Variants of a minibinder against a Bacillales YPEB domain protein

The target is the peptidase propeptide and YPEB domain-containing protein from Bacillales.

Target sequence: MVNPTYSQRITIEQAMQIASKQIPGEVIHVDLDMDNGLLVYEVFISTAEGGVFEVDINVKTGVIEDIDQESSMFFNT

Starting binder sequence: HLHYIQIIRIFVDLSEFGFSLKEVPKKAHEVYDLFMNMGALIIIRMGPLDPKDKNGPFYFLFQIGVDANRYNLSDEELKKKFYKIIKKILEKN

Folding the sequences together gives this model.
Amino acid sequence: MVNPTYSQRITIEQAMQIASKQIPGEVIHVDLDMDNGLLVYEVFISTAEGGVFEVDINVKTGVIEDIDQESSMFFNT
Amino acid sequence: HLHYIQIIRIFVDLSEFGFSLKEVPKKAHEVYDLFMNMGALIIIRMGPLDPKDKNGPFYFLFQIGVDANRYNLSDEELKKKFYKIIKKILEKN
Repeated sequence: MVNPTYSQRITIEQAMQIASKQIPGEVIHVDLDMDNGLLVYEVFISTAEGGVFEVDINVKTGVIEDIDQESSMFFNT
Repeated sequence: HLHYIQIIRIFVDLSEFGFSLKEVPKKAHEVYDLFMNMGALIIIRMGPLDPKDKNGPFYFLFQIGVDANRYNLSDEELKKKFYKIIKKILEKN
């Protein structure tokens, strides 16, 4: 039995769709990151109100693992 | 516990490589898997070079952490070492 890894991953497009359905806005960028042993797409969404939200999507399942409002993030200086 | 992790950041303009925008996530996963197998911590940011042109060229921003005493290299030297590895993956068809 072959251990399925890459072929069972949801696409970034699917992750962006899932995140945008939850938090309406513009996707700024997506991070591929490991969080507590889970590989996630971290989808960053800018809202009309000017806030930025991070929606963490499980790469294998598409389940939303967390939603957080970004206050000051390292990658943006 | 301070200074156990050496962290470097590498920016890559993907317009310099011959793969399509549809291949960007696959390349990210290939680099991710390599560095994880090496025992590194890695985060890969991907997005358009110009935020106003979502169909334009993309970038990667890598944040890579390793045990501070593993390589005995400066940040600049480690960036050069890891960039060579990343470039090989990005040039592979």

All structures are modeled, and the effects on binding are estimates that remain untested by experiment.

Round 1 tests M46I in the binder's second strand, where Met46 rests against target Ile12 and Val30 and shares a backbone hydrogen bond with Val30. The mutation is a predicted winner for binding, and the variant becomes the incumbent, the design on which further mutations are made. Ile46 keeps the hydrogen bond and the Ile12 contact. Its hydrophobic, β-branched side chain may steady the strand better than flexible methionine.

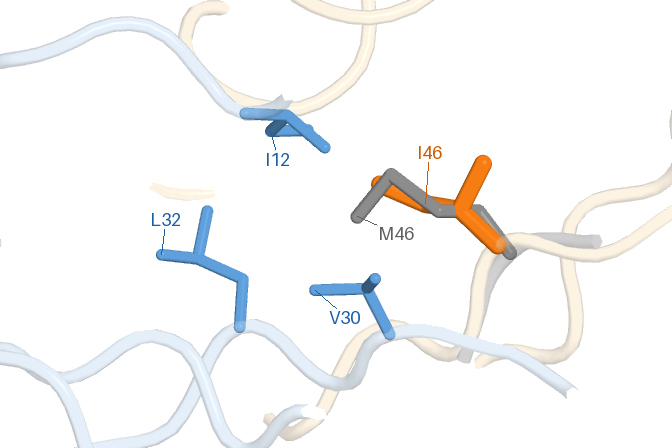
M46I beside target Ile12, Val30 and Leu32, with the old side chain gray, the new one orange and target residues blue. Only one of the repeated predictions is pictured each time, with dashes for its possible hydrogen bonds; only those that persist from model to model count as bonds in the text.

Round 2 tests I43K on the same strand, where Ile43 lies against target Asp31 and Asp33. The computed effect on binding is unfavorable, so Ile43 stays. Lys43 keeps both contacts and forms salt bridges to target Asp31 and Glu42, while binder His29 loses target Tyr6. The charge pairs may not repay the cost of desolvating and ordering a lysine.

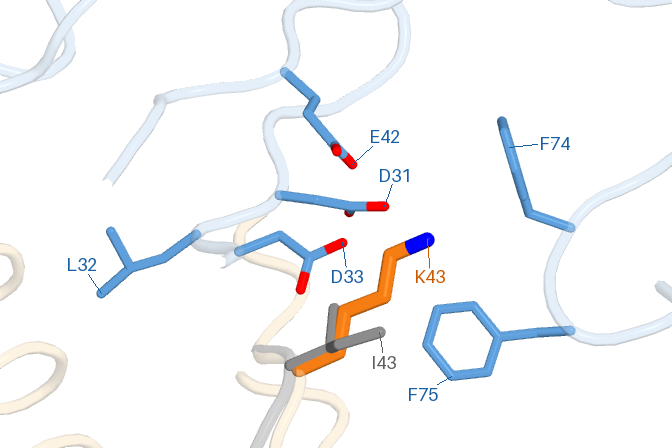
I43K with target Asp31, Asp33 and Glu42.

Round 3 introduces L61Y in the third strand, where Leu61 has no consistent target contact. The mutation is predicted to hurt binding and is dropped. Tyr61 finds no regular partner either, so the contacts do not explain the result.

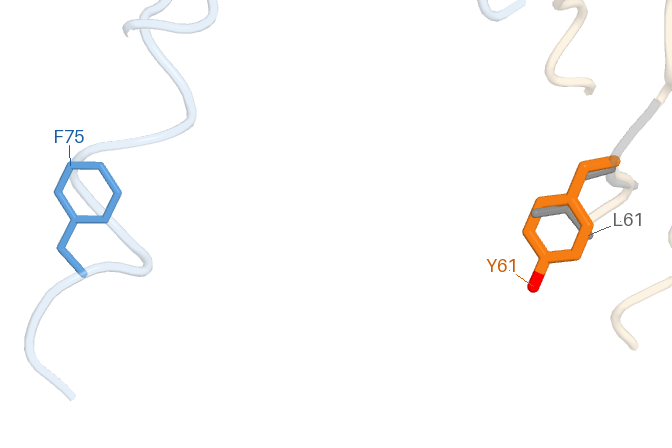
L61Y with target Phe75.

Round 4 makes K54H in a binder loop, where Lys54 only grazes target Glu26 and Val27. It is expected to weaken the complex, and Lys54 is retained. His54 brushes Val27 alone. A shorter, mostly neutral side chain probably gives up attraction to the acidic Glu26.

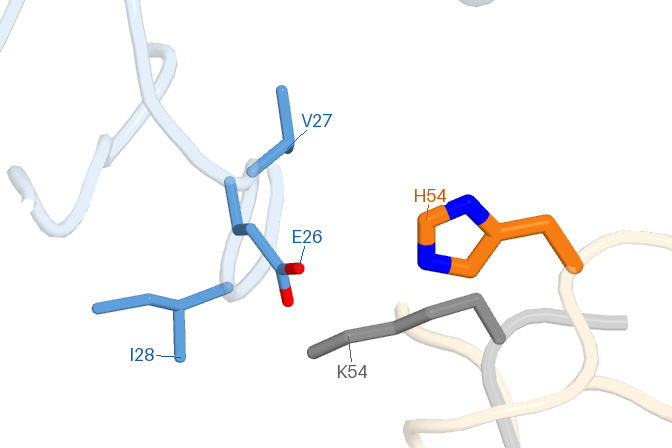
K54H with target Glu26, Val27 and Ile28.

Round 5 tests I44R in the second strand, where the Ile44 backbone hydrogen-bonds to that of target Leu32. Predicted affinity is far lower than the incumbent's, and Ile44 stays. The variant has no reliable bound arrangement. A long, charged side chain here may disturb the pairing of binder and target strands.

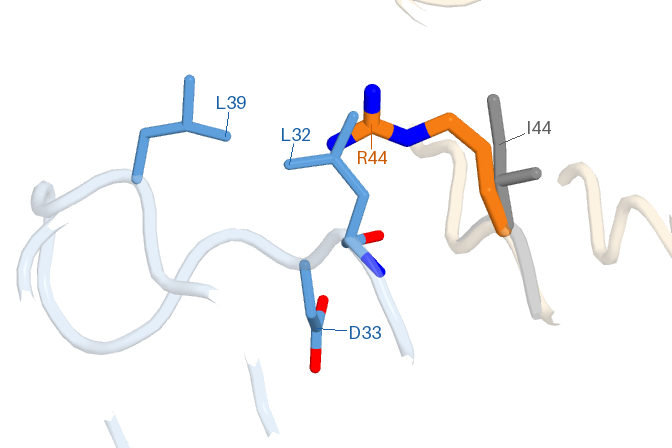
I44R laid onto the incumbent's pose, with target Leu32, Asp33 and Leu39.

Round 6 introduces G47F farther along this strand, where Gly47 lightly meets target Ile28 and His29. Engineered into the incumbent, it greatly loosens modeled binding and is discarded. The binder's placement becomes uncertain, perhaps because an aromatic ring cannot fit where glycine sat.

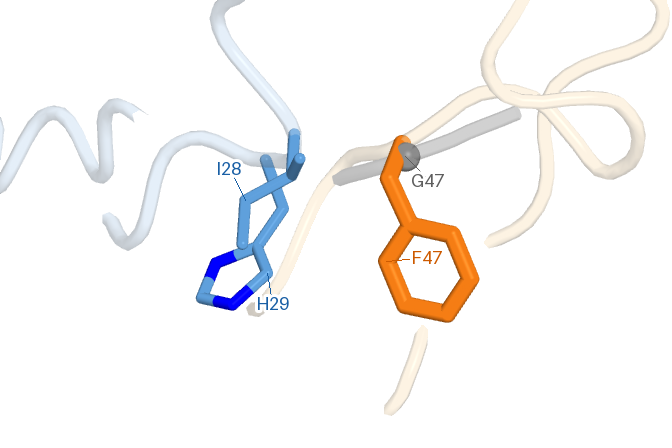
G47F with target Ile28 and His29.

Round 7 tests R45N. Binder Arg45, also in the second strand, lies against target His29 and Asp31, hydrogen-bonding to the former and forming a salt bridge with the latter. The mutation is a predicted loser by a wide margin, and Arg45 stays. No dependable complex emerges. Asparagine, short and neutral, probably cannot reproduce these paired interactions.

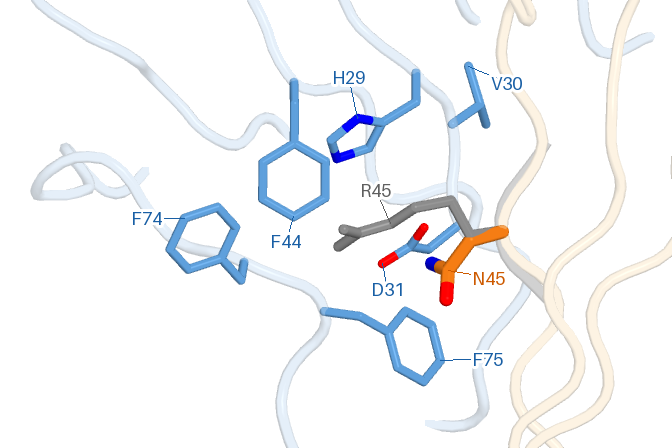
R45N laid onto the incumbent's pose, with target His29, Asp31 and Phe44.

Round 8 makes R45P, replacing the same partner of target His29 and Asp31. The computed effect on binding is strongly unfavorable, and the incumbent stands. The binding geometry is unresolved. Proline removes both the charge and a backbone amide hydrogen, so it may distort the strand as well as forfeit the salt bridge.

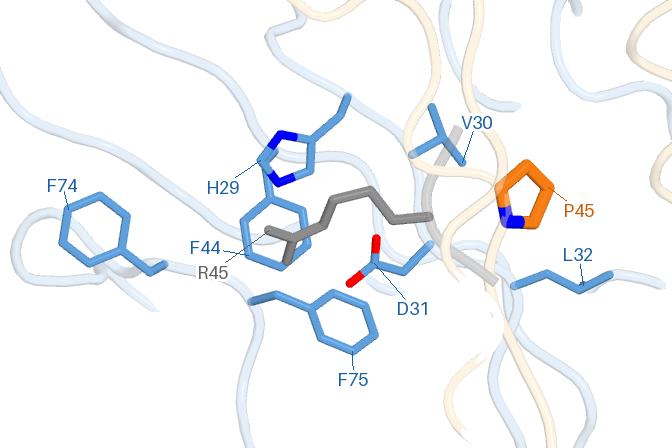
R45P laid onto the incumbent's pose, with target His29, Val30 and Asp31.

Round 9 tests I46L, where Ile46 touches target Ile12 and pairs with the Val30 backbone. The mutation is predicted to hurt binding severely and is dropped. The variant cannot be placed with confidence. Since leucine matches isoleucine in size, the position of the branch probably matters.

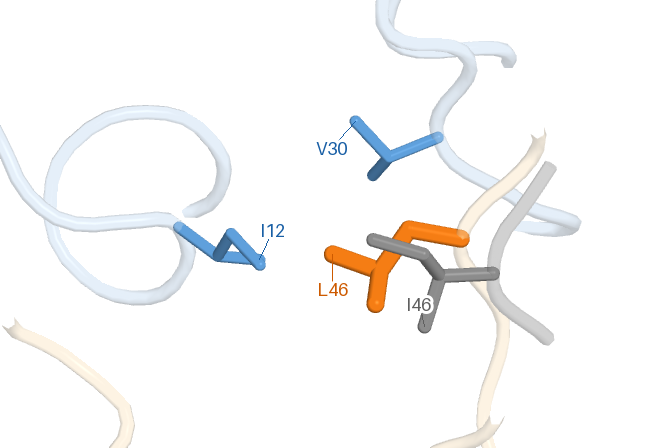
I46L with target Ile12 and Val30.

Round 10 introduces Y32F in the binder's first helix, where Tyr32 contacts target Leu32 and Leu39. It is expected to strengthen the complex greatly and joins the incumbent. Phe32 keeps both contacts and adds target Asp33 and Met34, while binder Lys54 settles against target Glu26. Losing the hydroxyl likely lets the ring sit more snugly on this largely nonpolar patch.

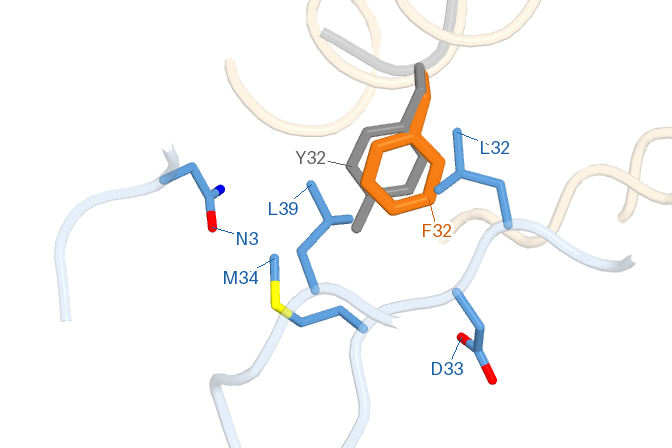
Y32F with target Leu32, Asp33, Met34 and Leu39.

Round 11 tests I46T. In this incumbent, the only steady contact of Ile46 is its backbone bond to target Val30. Predicted affinity is far lower, so Ile46 stays. Thr46 keeps that bond, leaving the loss unexplained by contacts. Threonine is β-branched but smaller and polar, which suggests that hydrophobic bulk is also needed.

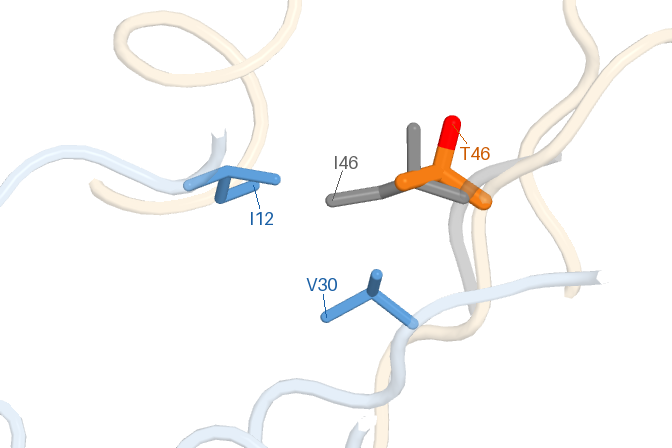
I46T with target Ile12 and Val30.

Round 12 makes R45A, trimming the side chain that still engages target His29 and Asp31. In the incumbent, this sharply loosens modeled binding and is not kept. No credible docking results, plausibly because a methyl group supplies neither the hydrogen bond nor the salt bridge.

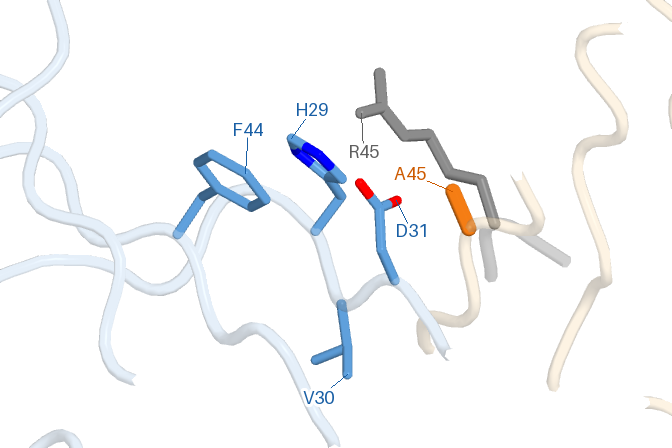
R45A with target His29, Asp31 and Phe44.

Round 13 tests R45K, offering target His29 and Asp31 a different cation in place of arginine. It is a heavy loser for predicted binding, and Arg45 remains. The bound orientation is again uncertain. Charge alone seems insufficient, and arginine's reach and flat guanidinium group may be needed to engage both residues.

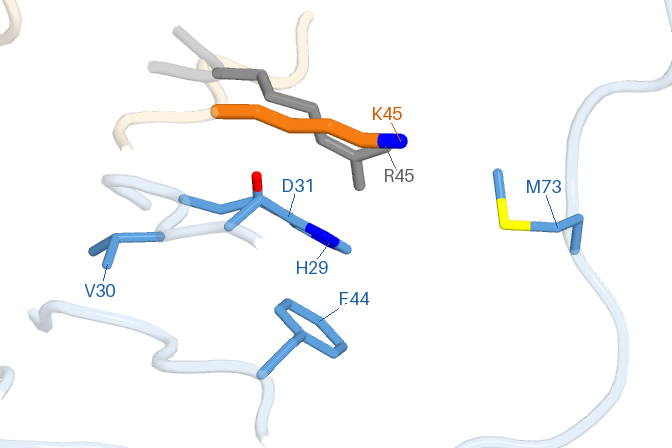
R45K with target His29, Asp31 and Phe44.

Round 14 introduces K26R in the first helix, where Lys26 meets target Tyr6 through packing and a backbone hydrogen bond. The computed effect on binding is essentially null, and the incumbent keeps Lys26. Arg26 still touches Tyr6 but lacks the bond, suggesting that either long, basic side chain serves.

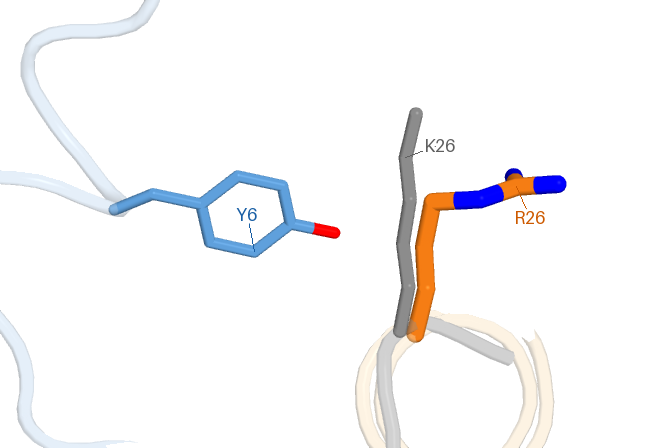
K26R with target Tyr6.

Round 15 tests P25E in the same helix, where Pro25 rests on target Ile12. The mutation is predicted to help binding and is carried forward. Glu25 contacts target Thr11 and Ile12 and hydrogen-bonds to the Ile12 backbone. Binder Leu21 also reaches Ile12, while binder Lys26 and His29 lose target Tyr6. The new bond, and perhaps a more regular helix without proline, appear to outweigh those losses.

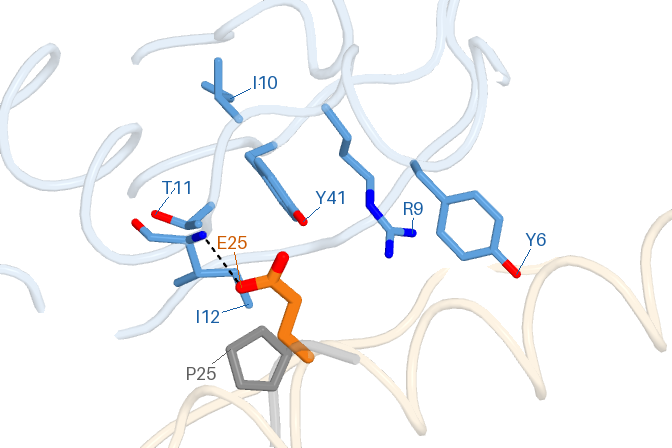
P25E with target Tyr6, Thr11 and Ile12.

Round 16 makes I46W, where Ile46 still pairs with the backbone of target Val30. It is expected to weaken the complex greatly and is rejected. Trp46 keeps the bond and touches target Ile12, Val30, Leu32 and Tyr41, while binder Lys26 and His29 regain target Tyr6. These added contacts do not account for the loss, although the bulky ring may strain the fit between the strands.

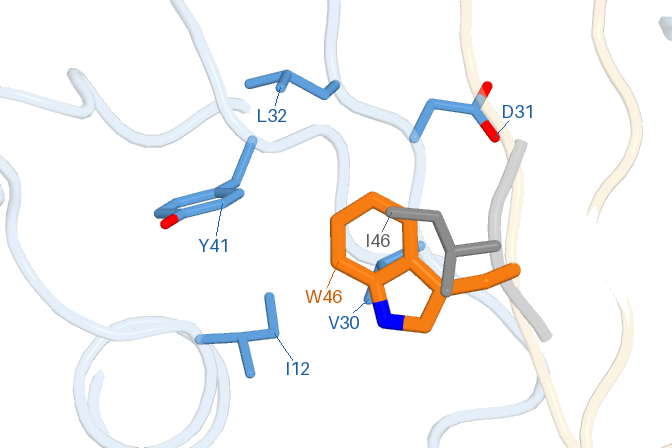
I46W with target Ile12, Val30, Leu32 and Tyr41.

The best design overall is M46I+Y32F+P25E, which has a confidently modeled interface and is predicted to bind far better than the start.

Final binder sequence: HLHYIQIIRIFVDLSEFGFSLKEVEKKAHEVFDLFMNMGALIIIRIGPLDPKDKNGPFYFLFQIGVDANRYNLSDEELKKKFYKIIKKILEKN

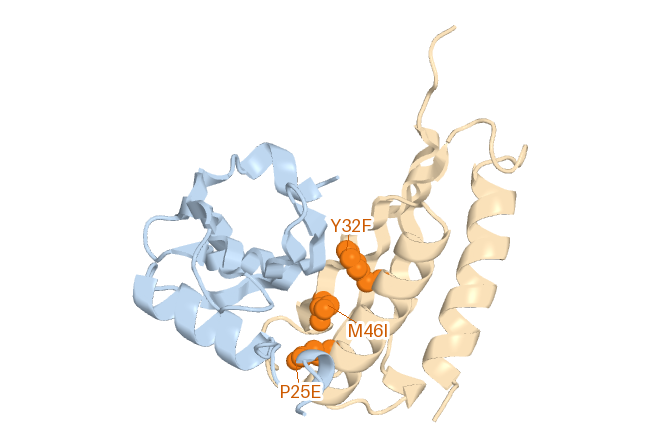
The final complex, with the target pale blue, the binder pale orange and side chains that differ from the start as orange spheres.

The predictions favor a binder strand that pairs with the backbone of target Leu32 and Val30 through positions 44 and 46. Isoleucine is preferred at both, and position 46 appears to need hydrophobicity and β-branching together. Between them, arginine at 45 engages target His29 and Asp31, and even lysine is a poor substitute. Binder Ile43, Gly47 and Leu61 are best retained, as is Lys54, which forms a salt bridge with target Glu26 in the final model.

On the binder helix, the predictions favor phenylalanine at 32 against target Leu32, Met34 and Leu39, and glutamate at 25 to bond with the backbone of target Ile12. Binder His29, never varied, hydrogen-bonds to target Arg9 and Tyr41, while position 26 accepts lysine or arginine. The models disfavor positive charge at 43 or 44, large rings at 46 or 47, and a ring hydroxyl at 32. Extra contacts or salt bridges alone do not ensure better predicted binding.